Client: My target is a helicase-associated domain-containing protein from Sinomonas, possibly just one domain of it: MDEFMRRVLSRQITDISDAPQANDDAFLASVEGLRNFLSAKGRAPEAFCPDSEEALMGRWLELQKGHARSGTLCEQRRSVLEEILGPDWSIA

The starting binder is a nanobody: QVQLVESGGSLVQPGGSLRLSCAASGRPVSSLVTGWFRQAPGKEREFVAAIFGKRGLTNYADSAKGRFTLSRDNTKNTVYLQMNSLKPDDTAVYYCAAGSNSFDIREAGGYDYWGQGTQVTVSS

Folding the sequences together gives this model.
């Protein structure tokens, strides 16, 4: 019981230490990875594929789509992803 | 809602250069994925190059790399394909296409709007 609560609080503290500013840096780094992938491959990264680096990027993108569809993606982040992926990116 | 008009197709000698234009209307080219495809007689339509994203990210087919350059002029709402070192194998009808996302920019099925095509002929 205490170990479970420690894990939950530890995740919450980790989320806090990844405050919006720090998360913006990590978000923009992931966006640059996405830009590079799109330029190299001409397609979106797949969440389930043998290449672990592509799979991580694809799962990250699916997470962003989920946030967009649920209304929990802030307008700044939505705008950055629309810039790269187009206005219909979250519907797919 | 998006109209595309290609121009600039011509007869050129091998080794020559040509610039194709794709004038868009209805939406800013900065908000579109714009692709160039080509189709030679008796062959399937093939991807040449695409420009996408606000920064103008690009992707080129292997046959185009190092010889062709995409650019975009947002004030004229036009995308250009600069073709250098042209070869007889580049002879084709070139089509401009536009789509709303960059999920699969190398496939014709990812594009919703198409121009009528412009003929490029490379012949000695």
């Amino acid at each position: 019981m205490d170990e479970f609560m420690r894990r939950v609080l530890s995740r919450q503290i980790t989320d806090i230490s990844d405050a919006p500013q720090a998360n913006d840096d990590a978000f923009l780094a992931s966006v640059e990875g996405l830009r590079n992938f799109l330029s190299a491959k001409g397609r979106a990264p797949e969440a389930f594929c043998p290449d672990s680096e592509e799979a991580l990027m694809g799962r990250w993108l699916e997470l962003q789509k989920g946030h967009a569809r649920s209304g929990t993606l802030c307008e700044q982040r939505r705008s950055v992803l629309e810039e790269i992926l187009g206005p219909d990116w979250s519907i797919a | 809602q998006v109209q595309l008009v290609e121009s600039g197709g011509s007869l050129v000698q091998p080794g020559g250069s040509l610039r194709l234009s794709c004038a868009a209307s209805g939406r800013p080219v900065s908000s579109l994925v714009t692709g160039w495809f080509r189709q030679a007689p008796g062959k399937e339509r093939e991807f040449v190059a695409a420009i996408f994203g606000k920064r103008g990210l690009t992707n080129y087919a292997d046959s185009a790399k190092g010889r062709f350059t995409l650019s975009r002029d947002n004030t004229k709402n036009t995308v250009y394909l600069q073709m250098n070192s042209l070869k007889p194998d580049d002879t084709a009808v070139y089509y401009c296409a536009a789509g709303s996302n960059s999920f699969d920019i190398r496939e014709a099925g990812g594009y919703d709007y198409w121009g009528q095509g412009t003929q490029v002929t490379v012949s000695s």

Where does it sit?

Consultant: Its CDR2 loop lies against target helices at Arg35, Leu38, Ser39 and Glu83. CDR3 makes backbone hydrogen bonds to target Gly42, Ala44 and Leu85, and reaches target Trp89. Every structure and outcome here is computed rather than measured. Numbering is sequential along each chain, not an antibody scheme, and residues are the binder's unless assigned to the target.

Client: Does changing Arg106 to Thr weaken or strengthen binding?

Consultant: It weakens predicted binding. Arg106, in CDR3, rests against target Gly42, and with threonine the binder cannot be placed reliably. A short, branched side chain may cover that loop less well.

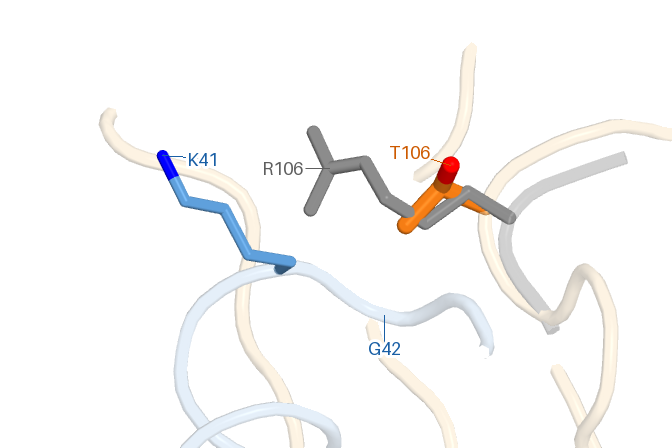
Arg106 to Thr near target Lys41 and Gly42, with the old side chain gray, the new one orange and target residues blue. Throughout, dashed lines are the polar contacts of just the one model drawn; the description keeps to bonds found in a majority of the models.

Client: How does Ser102 to Ala compare with the running best?

Consultant: It probably outperforms it, and becomes the running best. This CDR3 position gives up a hydrogen bond to the backbone of target Ile84, keeps its backbone bond with target Leu85, and now nestles against that leucine. A methyl group seems to suit these nonpolar surroundings better than a hydroxyl.

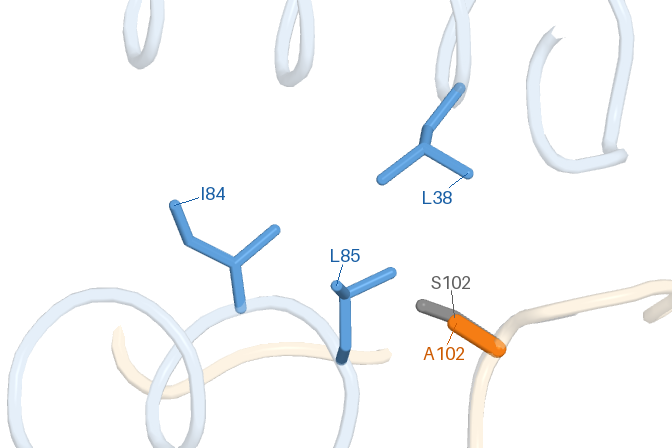
Ser102 to Ala beside target Leu38, Ile84 and Leu85.

Client: In what direction, if any, would Phe52 to Ser move binding?

Consultant: Sharply downward, by prediction. The Phe52 ring in CDR2 lies against target Leu38, and the serine candidate has no dependable binding position. Serine is probably too small and polar to replace that hydrophobic contact.

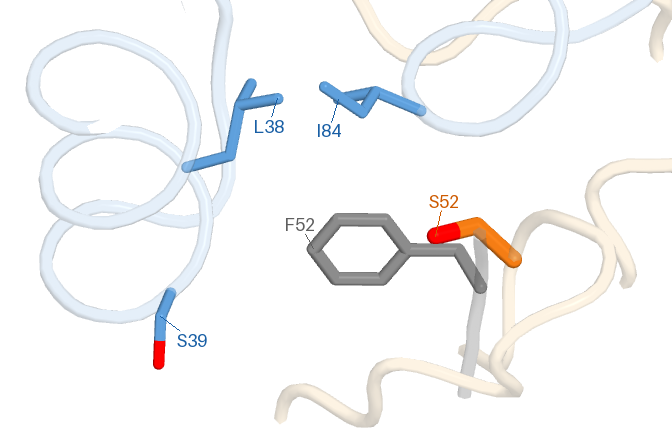
Phe52 to Ser beside target Leu38, Ser39 and Ile84.

Client: Could Arg27 to Leu with Asn59 to Thr cost the binder some grip?

Consultant: Yes, the predicted grip loosens greatly. Arg27 in CDR1 only grazes target Pro87, while Asn59 in CDR2 hydrogen-bonds to the backbone of target Ser39 and leans on target Gly42. The new complex is uncertain. Losing the asparagine's amide is a plausible cause, but neither edit is seen alone.

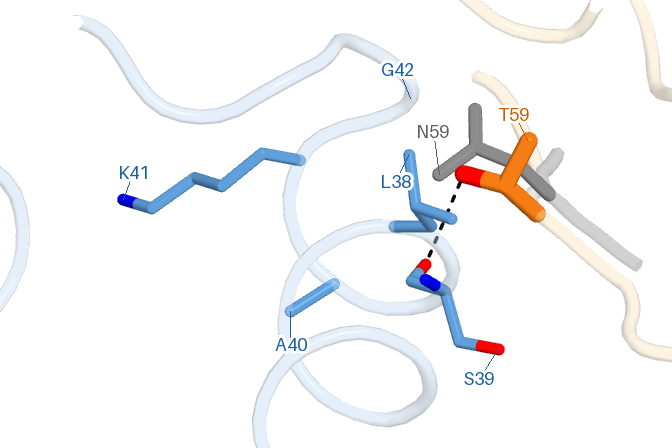
Asn59 to Thr beside target Leu38 through Gly42.

Client: Do Phe52 to Tyr and Arg55 to Ser weaken or strengthen binding?

Consultant: They greatly weaken predicted binding, leaving no trustworthy arrangement. Tyrosine adds a hydroxyl to the ring that meets target Leu38. Serine removes a CDR2 arginine that forms a salt bridge with target Glu32 but also lies against the like-charged target Arg35. Either edit could be responsible.

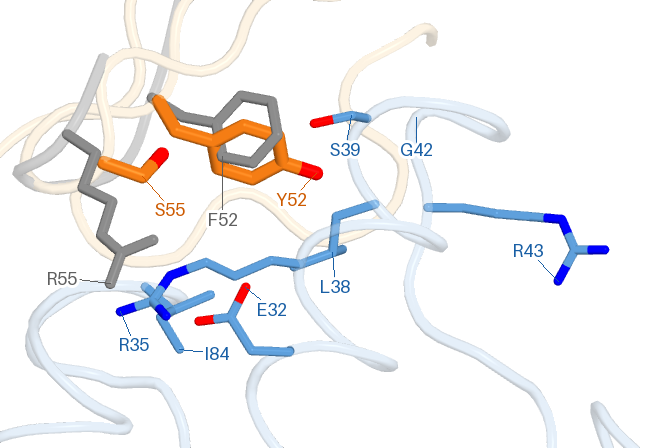
Phe52 to Tyr and Arg55 to Ser, laid onto the earlier design's pose, near target Glu32, Arg35 and Leu38.

Client: How does Ser31 to Thr fare against the running best?

Consultant: It probably matches it, and is not kept. Ser31 in CDR1 just brushes target Pro87, and threonine makes no lasting contact. A hydrogen bond from Ser100 to target Asp88 also disappears, apparently at little cost.

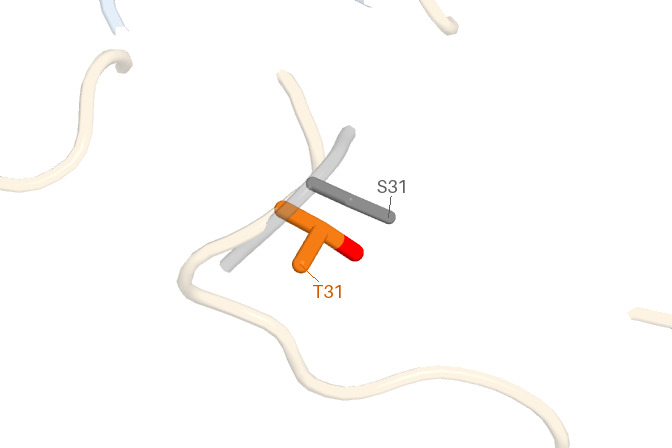
Ser31 to Thr, with no target residue close enough to draw.

Client: Which way, if any, would Asp104 to Arg move binding?

Consultant: Predicted binding stays put, so the running best is unchanged. Asp104 in CDR3 skims target Gly42 and Arg43, and arginine skims only the glycine. Such light contact may be why reversing the charge is tolerated.

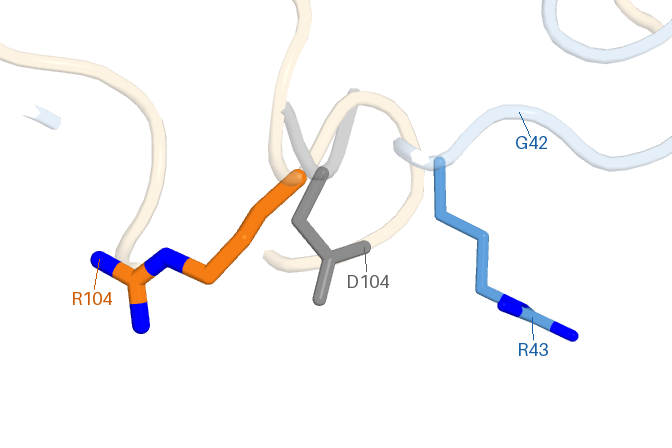
Asp104 to Arg beside target Gly42 and Arg43.

Client: Could Phe52 to Leu with Asp104 to Phe loosen the grip?

Consultant: Yes, the modelled grip loosens severely, and no convincing complex emerges. Leucine is hydrophobic but may not reproduce the flat ring's fit against target Leu38. Phenylalanine at 104 puts a large nonpolar group where there is little target contact. Their effects cannot be separated.

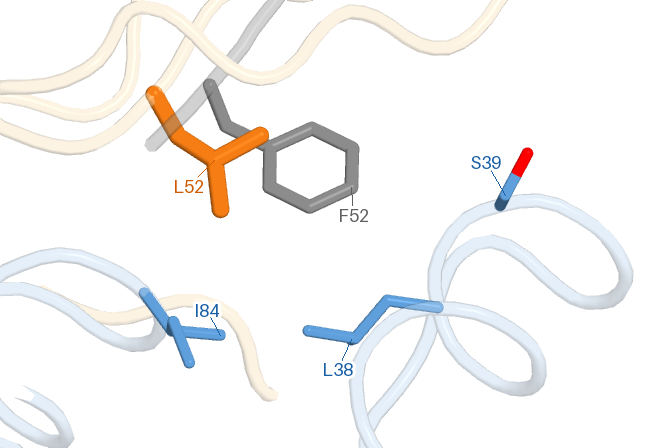
Phe52 to Leu beside target Leu38, Ser39 and Ile84.

Client: Do Lys54 to Asn and Ser100 to Ile weaken or strengthen binding?

Consultant: They are predicted to weaken it greatly. In the running best, Lys54 in CDR2 holds target Glu83 through a backbone hydrogen bond, packing and a salt bridge, while Ser100 in CDR3 hydrogen-bonds to target Asp88. The candidate's placement is unreliable, perhaps because both acidic residues lose side-chain partners.

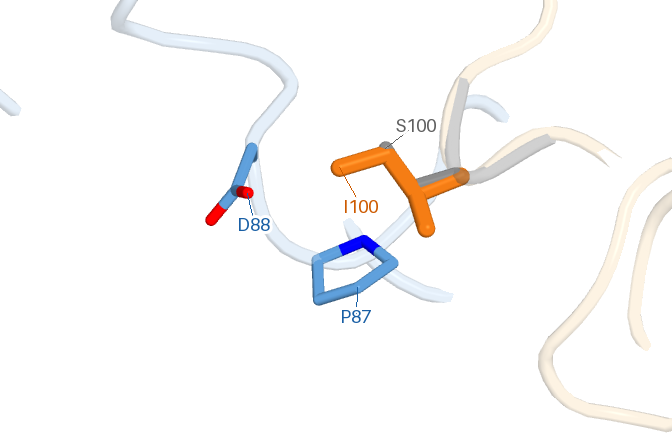
Ser100 to Ile beside target Pro87 and Asp88.

Client: Evaluate Ser100 to Arg with Phe103 to Leu against the running best.

Consultant: The pair probably outperforms it, and both edits carry forward. Arg100 lies along target Pro87 and Asp88, making a salt bridge and a backbone hydrogen bond with the aspartate, which Asn101 now touches too. Leu103 keeps the backbone bond to target Ala44 and contact with target Trp89, but loses the ring's packing against target Ala44, Leu61, Leu85 and Ala92. The new charge pair may outweigh that loss, though neither edit is isolated.

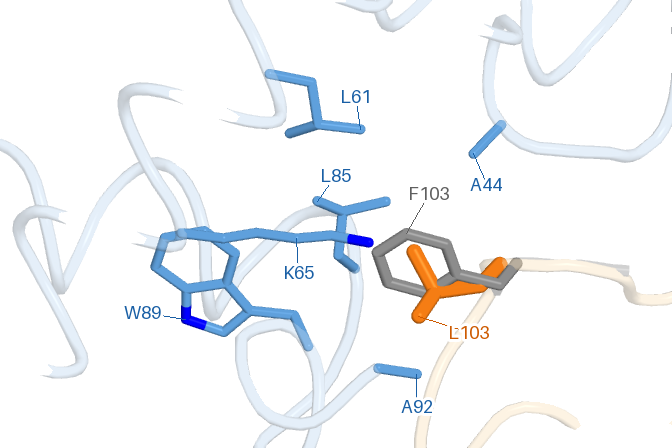
Phe103 to Leu among target Ala44, Leu61, Lys65, Leu85, Trp89 and Ala92.

Client: In what direction would Ser31 to Thr, Arg55 to Tyr and Asp104 to Glu move binding?

Consultant: Downward, by prediction. Positions 31 and 104 keep their glancing contacts, but Tyr55 engages neither target Glu32 nor target Arg35, and Asn101 slips off target Asp88. Giving up a salt bridge without a replacement may contribute.

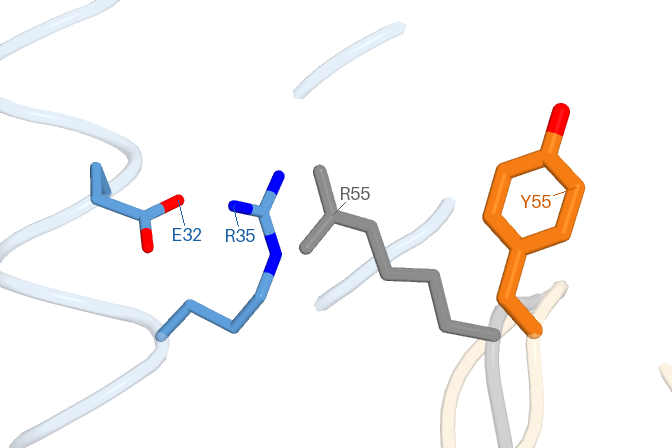
Arg55 to Tyr near target Glu32 and Arg35.

Client: Could Gly53 to Tyr with Ala102 to Thr cost some grip?

Consultant: Yes, the computed grip loosens greatly, with no settled placement. Gly53 in CDR2 lightly touches target Glu83 and Ile84, and Ala102 fits against target Leu85. Both edits add bulk near the same helix end, so crowding is plausible.

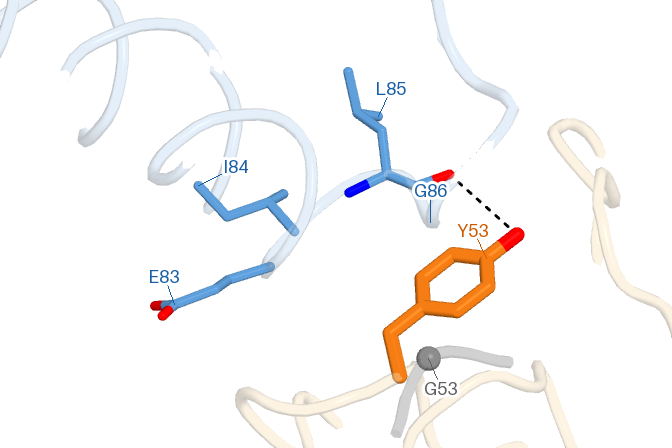
Gly53 to Tyr beside target Glu83 through Gly86.

Client: Do Phe52 to Leu, Leu57 to Ser and Arg100 to Lys weaken or strengthen binding?

Consultant: They weaken predicted binding severely, and the new contacts are uncertain. The edits disturb Phe52 against target Leu38, CDR2's Leu57 against target Arg35, and Arg100 against target Asp88. Lysine keeps the charge but lacks arginine's broad hydrogen-bonding group; whether that matters cannot be separated from the smaller CDR2 side chains.

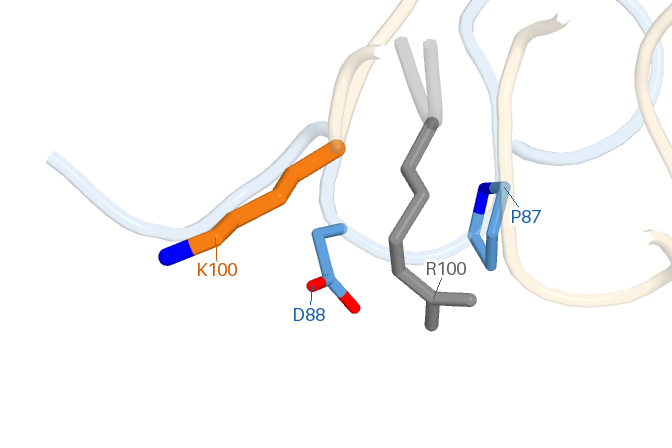
Arg100 to Lys beside target Pro87 and Asp88.

Client: How does a candidate with Gly53 to Tyr, Arg55 to Lys and Ile105 to Leu compare?

Consultant: It probably falls far below the running best, and has no reliable fit. Lysine retains the positive charge near target Glu32 and Arg35, while leucine reshapes a CDR3 side chain resting on target Gly42. Bulk at 53 is again a suspect, though unproven.

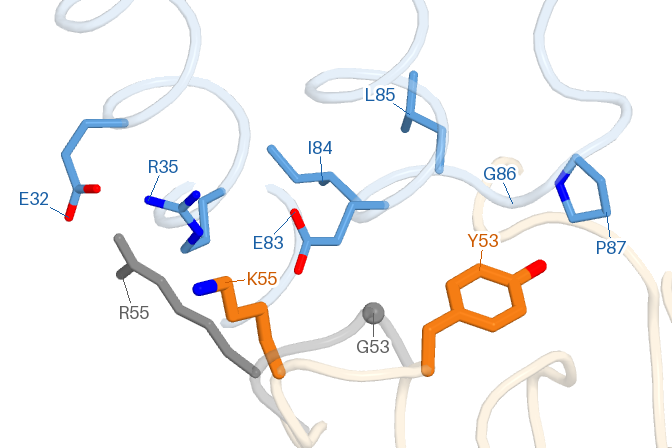
Gly53 to Tyr and Arg55 to Lys near target Glu32, Arg35 and Glu83 through Pro87.

Client: Which way, if any, would Leu103 to Val move binding?

Consultant: Downward, in the prediction. The backbone bond with target Ala44 survives, but contact with target Trp89 goes. Valine is a carbon shorter and probably cannot reach far enough into this hydrophobic patch.

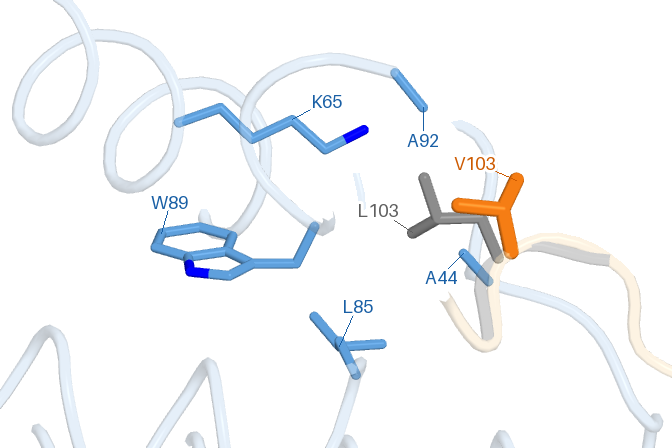
Leu103 to Val near target Ala44, Leu85 and Trp89.

Client: Could Arg55 to Glu with Asp104 to Arg cost the binder some grip?

Consultant: No, the predicted grip tightens, and this becomes the running best. Glu55 trades the salt bridge with target Glu32 for one with target Arg35, turning a like-charge neighbour into a partner. Arg104 has no persistent contact here. Asn101 gains a hydrogen bond to the backbone of target Asp88, and Leu103 meets target Leu61 and Leu85, although Ile105 loses its backbone bond with target Gly42. Since Asp104 to Arg alone is neutral in an earlier design, Glu55 is the likelier contributor.

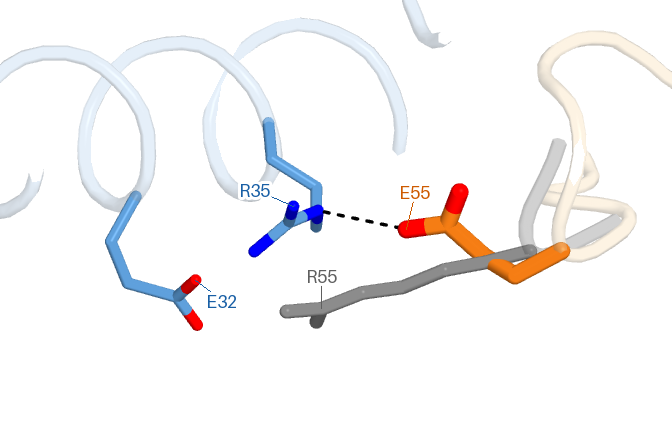
Arg55 to Glu near target Glu32 and Arg35.

Client: Do Gly53 to Ile and Arg106 to Asn weaken or strengthen binding?

Consultant: They greatly weaken predicted binding. Asn106 adds hydrogen bonds to the backbone of target Lys41 and Gly42, and Leu57 reaches target Ser39. However, Ile53 finds no stable partner, Lys54 loses its backbone bond and packing with target Glu83, and Asn59 leaves target Gly42. A side chain at 53 may displace CDR2, costing more than the new bonds repay.

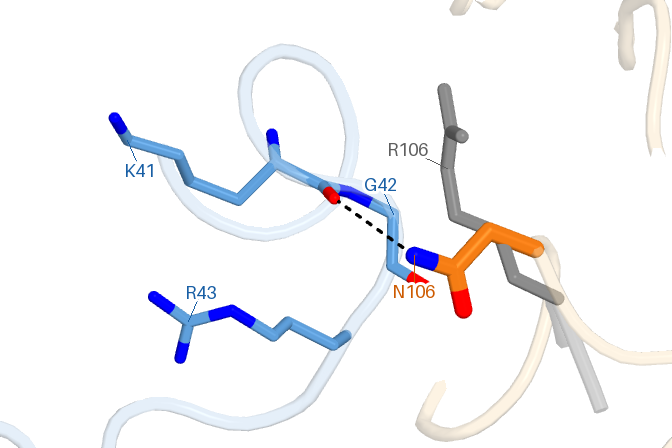
Arg106 to Asn beside target Lys41, Gly42 and Arg43.

Client: Evaluate Ile105 to Val, Gly110 to Ser and Asp112 to Ser against the running best.

Consultant: Together they probably outperform it, and all three CDR3 edits are kept. Val105 stays against target Gly42 and restores the backbone bond there. Ser112 removes a negative charge near target Asp88, while position 110 has no regular contact either way. Leu103 loses packing with target Ala44, Leu61 and Leu85. The restored bond and reduced repulsion could both help, but their shares are unknown.

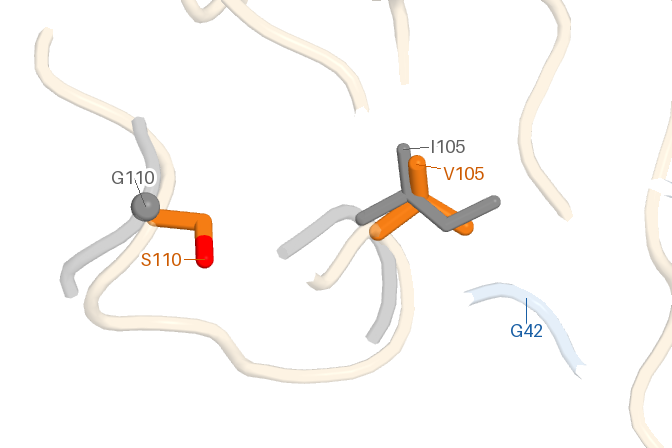
Ile105 to Val and Gly110 to Ser, with target Gly42.

Client: In what direction, if any, would Ser31 to Arg move binding?

Consultant: It is expected to stay put, and the edit is not kept. Arginine swaps a faint touch on target Pro87 for a salt bridge with target Glu82. The contacts do not explain why that brings no gain.

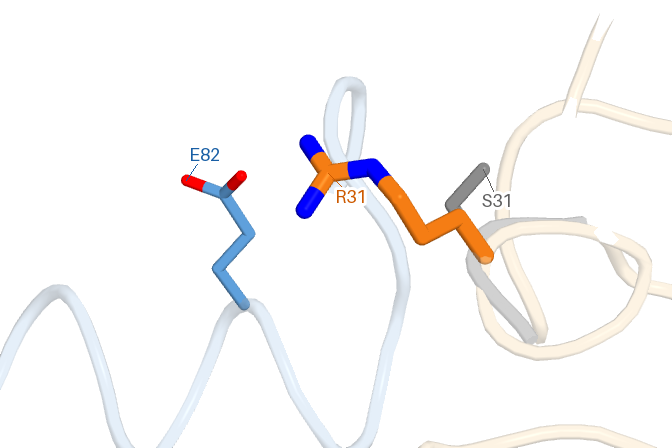
Ser31 to Arg beside target Glu82.

Client: Which design is best overall?

Consultant: The one carrying Arg55 to Glu, Ser100 to Arg, Ser102 to Ala, Phe103 to Leu, Asp104 to Arg, Ile105 to Val, Gly110 to Ser and Asp112 to Ser. It is predicted to bind far better than the start, with a confidently modelled interface. In that model, Arg104 forms a salt bridge with target Glu46, and Leu103 lies against target Lys65.

Its sequence is: QVQLVESGGSLVQPGGSLRLSCAASGRPVSSLVTGWFRQAPGKEREFVAAIFGKEGLTNYADSAKGRFTLSRDNTKNTVYLQMNSLKPDDTAVYYCAAGRNALRVREAGSYSYWGQGTQVTVSS

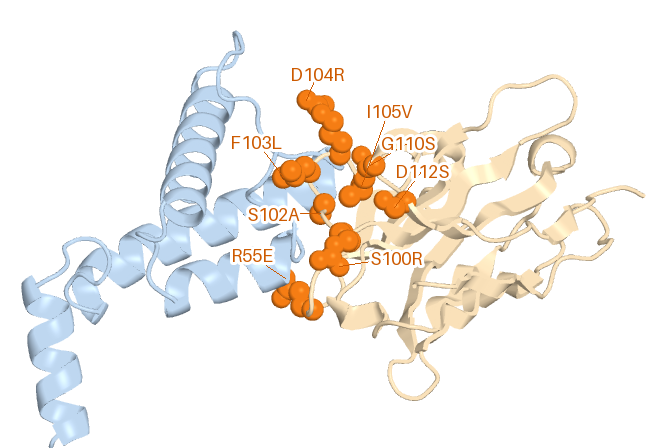
The final complex, with the target pale blue, the binder pale orange and side chains that differ from the start as orange spheres.

Client: What does this target want from a binder?

Consultant: In CDR2, the predictions favor phenylalanine at 52 against target Leu38, glycine at 53, and complementary charges: Lys54 for target Glu83 and Glu55 for target Arg35. Leu57 adds nonpolar packing on that arginine, and the Asn59 amide bonds to the backbone of target Ser39.

In CDR3, they favor Arg100 and Asn101 around target Asp88, with a neutral residue at 112. They also favor small, nonpolar alanine at 102 against target Leu85, a hydrophobic side chain longer than valine at 103, and Val105 and Arg106 over target Gly42. Backbone hydrogen bonds run along much of this loop.

They argue against replacing Phe52, adding bulk at 53, shortening Arg106, or leaving like charges facing each other, although several of these preferences rest on combined edits. Positions 31 and 104 look more tolerant, and an extra salt bridge does not by itself ensure better predicted binding.